# Fitting a nanobody to a HIT family protein

The target, a HIT family protein from Aurantimonadaceae, possibly a single domain of it: MAAYQDDNIFARILRGEIPSIKLFDLPEAIAIMDVMPQSPGHCLVIPKAASRNLLDADGETLATLLPLTSRLARAVKQAMHADGIVVKQYNEEPAGQTVFHLHIHIVPIYAGKDLTSHAGKMADFGELSAQADLIRTAFEAPS

The starting binder, a nanobody: QVQLVESGGGLVQPGRSLRLSCAASGYTGDIFIAAWYRQAPGKQRELVASILSDDLTLYADSVKGRFTISRDNGKNTVYLQMNSLKPEDTAVYYCNVGIESYWGQGTQVTVSS

Modelled complex:
């Protein structure tokens, strides 16, 4: 099993070397907007622990992820008026993993709209920031 | 195949300016995430500046107000404008581009006191 490499983009974001549009920053994890989203509101939950994917993550790391993912997914669905949410995570390159730090995708689904393929273009920063403001508000609201 | 080529380094006197360039050939799409790092002999590589957008940048405390990161997506190029250079800025400077984390080979900057 391949070792964790700390020069990946999410590790650098966690160290404060690369900027991000953060949705939350908790002791166990951050959440950020995906800058090449498949749909409006696509975001990521990223544990701070240095795990490559689910195959090497410890139980404490894994235990924190689903509650945060569920809470954020509810906030995203409400804020973005999405019809549904896909939650996905990839393990190793043949399965589709491209950044080797454990992260969970939250992808909003809108009826009648296809997902955008990543063609190497960043979404408009103003749109990402406005979406992030709406999602943060929903995430912080009493449920 | 993505290749990053840094240029613009050299030997300068303190107080002068240099502009580093990083040309990213083969990179598809716009460059939105980029960074400059530097490494002096015997020291760890450190962040100098990073950019996600024109309004979302980070700078090391030691360079704030003197250095400016920017990009020109029409040329697939990232820049570092370095003003008021000091001897402690002496290092090899490396650019890093994209979520994929492509690295250049580095360019030497030497500021002689």

The site centres on the target's E17–I18–P19 loop, which meets the binder's CDR2 and framework. Binder CDR3 reaches target R12 and M36, while CDR1 and CDR2 between them touch target V35, G120, M122 and F125. Numbering is sequential along each chain, not by an antibody scheme.

All structures and binding outcomes here are computed, not measured. Each round mutates the working design, the best so far, which stays unchanged unless the variant improves on it.

## The central loop and its flanks

Round 1 tries S50R. Binder S50, in CDR2, hydrogen-bonds to the backbone of target E17 and rests against I18. The mutation makes the nanobody bind worse in the prediction. It docks differently, with R50 forming a salt bridge to target E28, probably because arginine is too long for the serine's place.

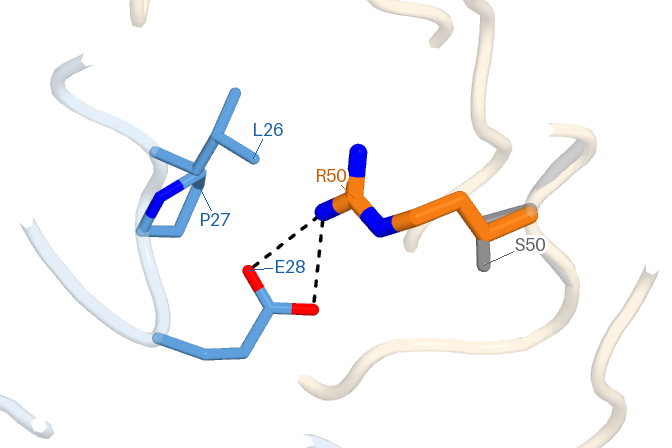
S50R near target L26, P27 and E28, with the old binder laid onto the new pose; close-ups show old side chains in gray, new ones in orange and target residues in blue. In every panel, a dashed line is a polar contact in that particular model; the discussion ignores those that don't recur across predictions.

Round 2 tries T28Y/L58V. Binder T28, in CDR1, has no steady target contact, while L58, in CDR2, lies against target I18 and P19. Relative to the working design, the pair strengthens the predicted association and is carried forward. Y28 now reaches target A119, and V58 keeps only P19. The aromatic ring plausibly adds useful surface, but neither mutation is tested alone.

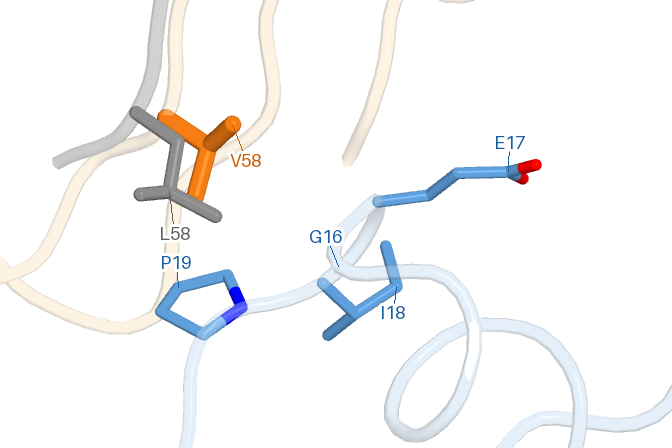
L58V beside target G16, E17, I18 and P19.

Round 3 tries L56V/I99F. Binder L56, in CDR2, contacts target P19 and F125, and I99, in CDR3, grazes target I9, M36 and V99. The pair makes for a far worse predicted binder. No reliable pose emerges, so any crowding by the larger phenylalanine remains a guess.

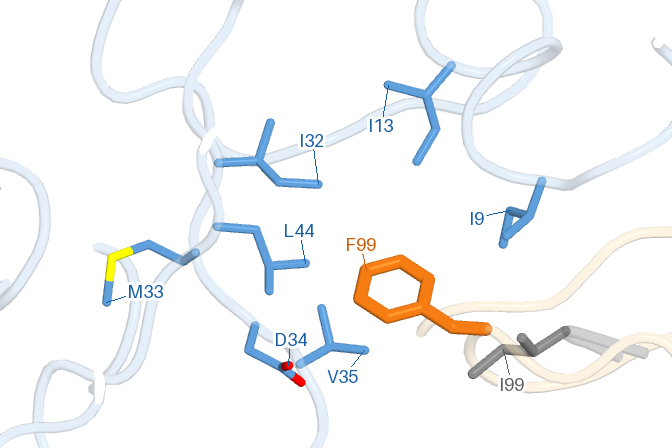
I99F with target I9, I13, I32, M33, D34, V35 and L44.

Round 4 tries A35V/S50M. Binder A35, in CDR1, just brushes target I18, which S50 also touches while bonding to the E17 backbone. With these mutations the nanobody is predicted to bind far worse, and it cannot be placed with confidence. Methionine lacks the hydroxyl and both replacements add bulk near I18, so either could be responsible.

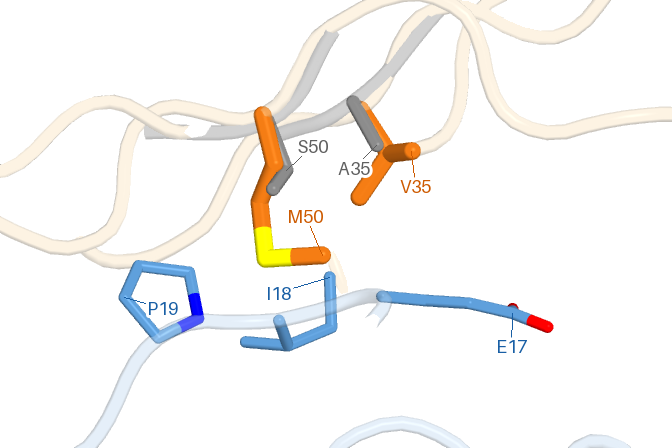
A35V/S50M near target E17, I18 and P19, with the variant laid onto the earlier design's pose.

Round 5 tries L56V alone, shortening the binder leucine that touches target P19 and F125. Compared with the working design, it weakens the modelled association. Valine retains both partners, but its shorter, beta-branched side chain may fit them less closely. The loss is milder than in round 3, suggesting that I99F adds harm there.

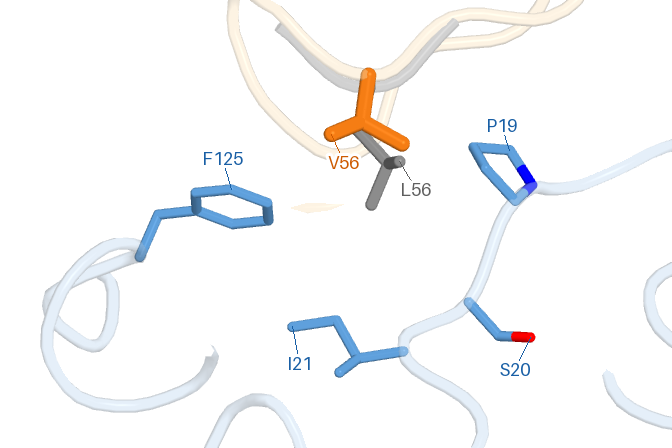
L56V among target P19, S20, I21 and F125.

Round 6 tries S50T/N96I. Binder S50 bonds to the target's E17 backbone, and binder N96, in CDR3, hydrogen-bonds to target R12. The result is a worse predicted binder. T50 keeps its bond and touches target E17, I18 and P19, whereas I96 merely leans on R12. Binder I99 gains contact with target I9, and binder S101 and W103 bond to target D7, but binder D30 loses its backbone bond to target G120. The lost bonds may outweigh the gains, though the two mutations cannot be separated.

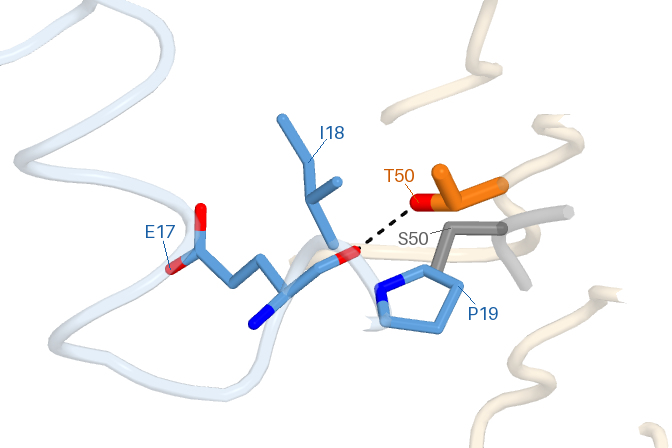
S50T against target E17, I18 and P19.

Round 7 tries T57D, at a binder CDR2 threonine that only skims target P19. The mutation makes the nanobody bind better in the model and joins the working design. D57 still hardly touches P19. Elsewhere, binder S53 moves from target F125 to M122, binder D55 settles against F125, and binder S101 bonds to the backbone of target D7. The benefit may therefore be indirect, through a small adjustment of CDR2.

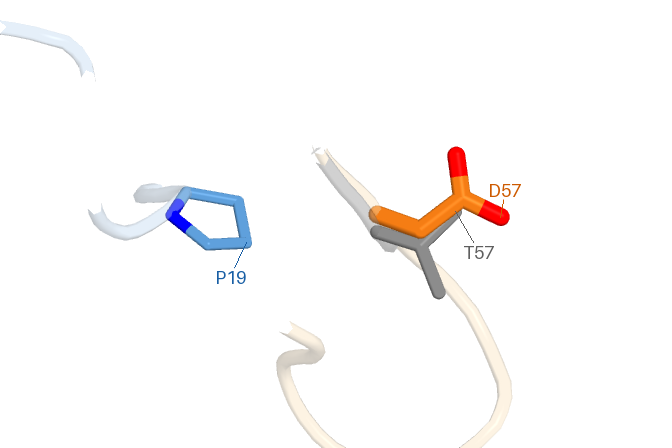
T57D next to target P19.

## Polar contacts and the methionine patch

Round 8 tries N96E, replacing the binder asparagine that hydrogen-bonds to target R12. Relative to the working design, it greatly weakens the predicted association. E96 does form a salt bridge with R12. However, binder F32 loses target M36, and binder L52 trades target V35 and M122 for S20, while binder S53 and I99 pick up target F125 and V35, respectively. Accommodating glutamate seems to disturb hydrophobic packing that is worth more than the charge pair.

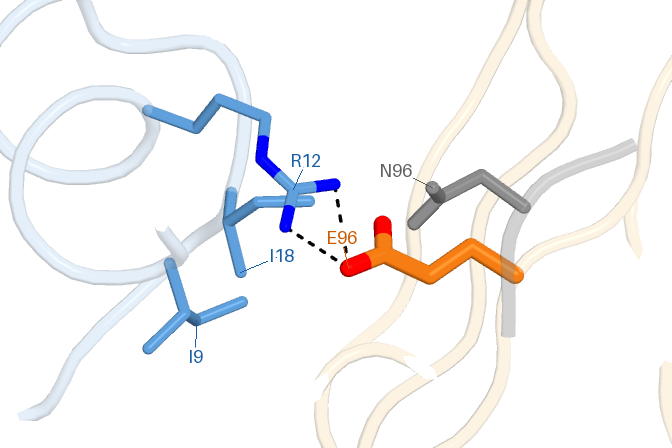
N96E with target I9, R12 and I18.

Round 9 tries F32K. Binder F32, in CDR1, lies on target V35, M36 and M122. Lysine makes for a far worse computed binder, with no dependable pose. Valine and methionines offer a greasy surface suited to an aromatic ring, and burying a charge there is probably costly.

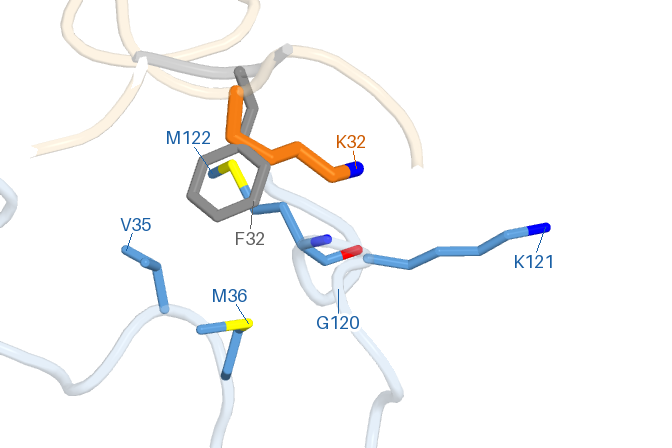
F32K near target V35, M36, G120, K121 and M122, with the variant laid onto the earlier design's pose.

Round 10 tries S50V, at the binder serine that bonds to the target's E17 backbone and touches I18. The nanobody is predicted to bind far worse, and its placement becomes uncertain. Valine resembles threonine in shape but cannot make the bond that threonine keeps in round 6, which suggests the hydroxyl matters.

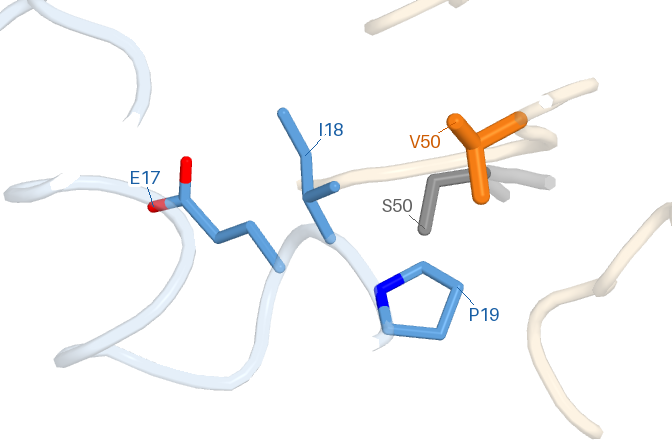
S50V beside target E17, I18 and P19.

## The surface around target P19 and F125

Round 11 tries I51L/D55L, both in CDR2. Binder I51 makes glancing contact with target P19, and D55 rests on target F125. Set against the working design, the pair weakens the computed association. Both leucines keep the old contacts, so these do not explain the decline.

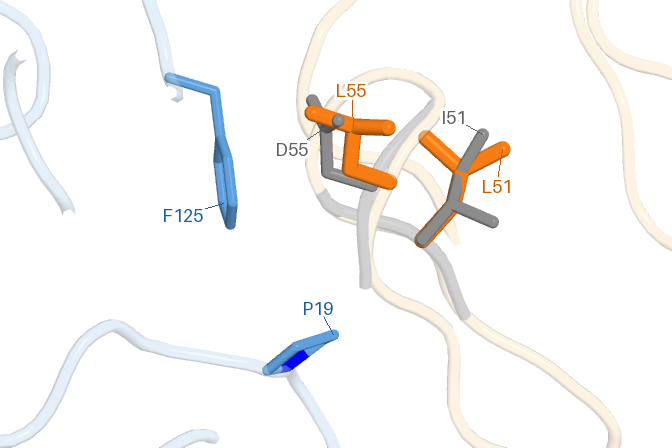
I51L/D55L with target P19 and F125.

Round 12 tries G29Q/L56F. Binder G29, in CDR1, grazes target G120, while L56 sits against target P19 and F125. Together they make for a far worse predicted binder. The pose changes, leaving Q29 without a steady partner and F56 on target P40, Y110 and K113. The ring may be too large for the original site, although replacing a flexible glycine could also matter.

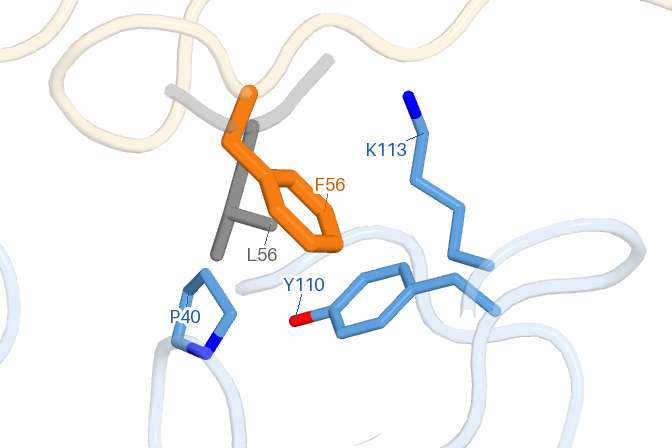
L56F near target P40, Y110 and K113, with the old binder laid onto the new pose.

Round 13 tries D55S/L56Q. Both original binder residues touch target F125, and L56 also meets P19. The mutations make the nanobody bind far worse in the prediction. The replacements keep those partners, and binder Y37 and I99 gain target R12 and M36, respectively, but binder I33 loses target I9 and binder L52 loses target V35. Polar glutamine likely suits proline and phenylalanine rings poorly, though serine may share the blame.

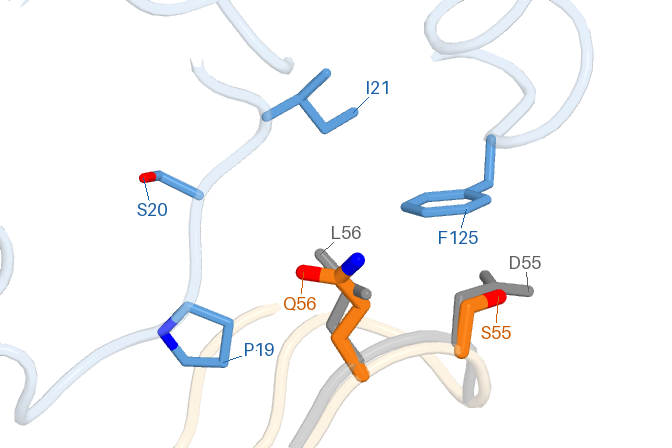
D55S/L56Q among target P19, S20, I21 and F125.

Round 14 tries D30I/L56F. Binder D30, in CDR1, bonds backbone to backbone with target G120, and L56 spans target P19 and F125. Relative to the working design, the modelled association is much weaker. In a changed pose, I30 has no lasting contact and F56 again lands on target P40, Y110 and K113. This echo of round 12 casts suspicion on the shared L56F without isolating it.

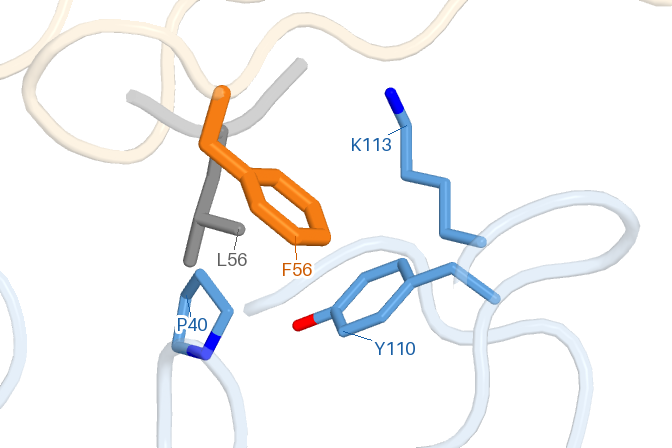
L56F beside target P40, Y110 and K113, with the old binder laid onto the new pose.

## Side chains of CDR2 and CDR3

Round 15 tries S50D, replacing the binder serine that bonds to the backbone of target E17. It makes for a far worse predicted binder, with no trustworthy pose. Charged aspartate cannot donate a hydrogen bond as serine can, and it may also be repelled by E17.

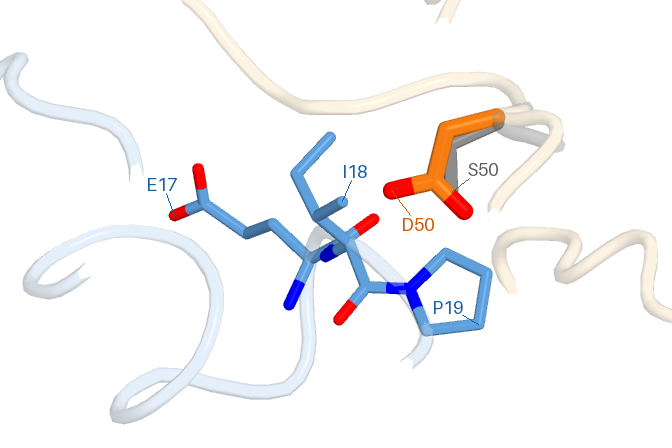
S50D near target E17, I18 and P19, with the variant laid onto the earlier design's pose.

Round 16 tries D55L alone, where the binder aspartate leans on target F125. The nanobody is expected to bind worse. Leucine still touches F125, so the contacts offer no explanation, but this mutation could account for round 11. Perhaps aspartate supports the CDR2 turn.

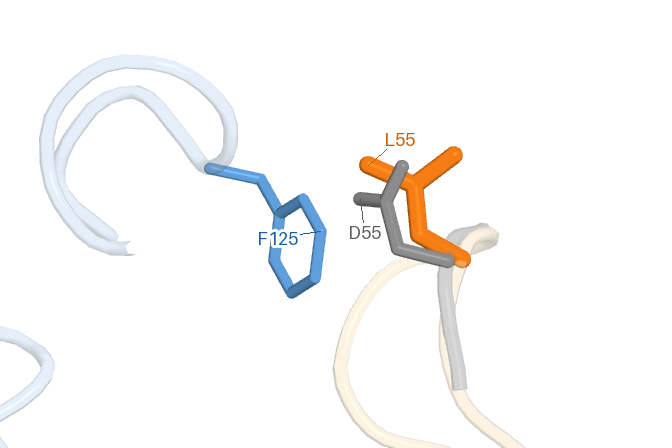
D55L against target F125.

Round 17 tries I99E. Binder I99 lightly touches target I9, M36 and V99. Compared with the working design, the mutation sharply weakens the predicted association, and no convincing pose remains. Even a loosely packed hydrophobic niche probably penalizes a carboxylate, which must shed water to enter it.

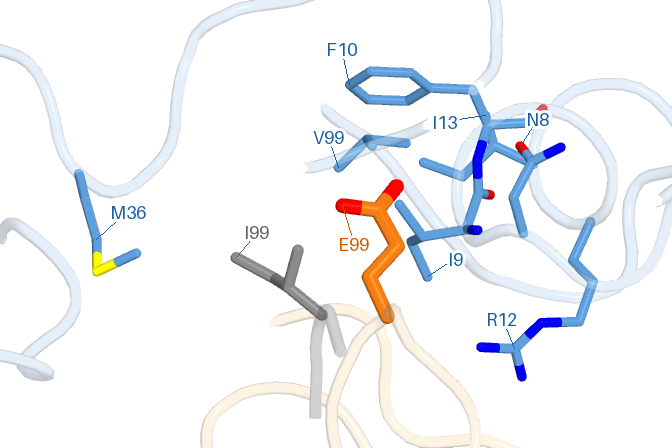
I99E near target I9, R12, M36 and V99, with the variant laid onto the earlier design's pose.

## The whole interface

The best design overall carries T28Y/T57D/L58V. It is predicted to bind far better than the start, with a confidently modelled interface.

Its sequence: QVQLVESGGGLVQPGRSLRLSCAASGYYGDIFIAAWYRQAPGKQRELVASILSDDLDVYADSVKGRFTISRDNGKNTVYLQMNSLKPEDTAVYYCNVGIESYWGQGTQVTVSS

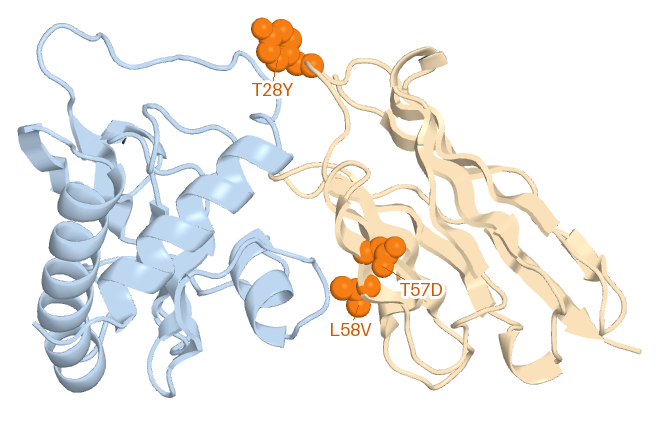
The final complex, with the target in pale blue, the binder in pale orange and the T28Y/T57D/L58V side chains as orange spheres.

The predictions favor well-fitted hydrophobic side chains on the binder: aromatic F32 on target V35, M36 and M122, leucine at 56 against target P19 and F125, and aliphatic I99 near target I9. They also favor neutral hydrogen bonding, from a small serine at binder position 50 to the target's E17 backbone and from asparagine at 96 to target R12. Binder Y37, L47, L52 and S101 also form part of the interface, but are never varied.

Around that core, the favored binder has aspartates at 55 and 57, and Y28 together with V58. The predictions argue against lysine at 32, glutamate at 96 or 99, enlarging S50 or removing its hydroxyl, and shortening L56. Paired mutations also cast doubt on an aromatic or polar residue at 56 and a ring at 99. On this target, preserving the existing fit appears to count for more than adding a salt bridge.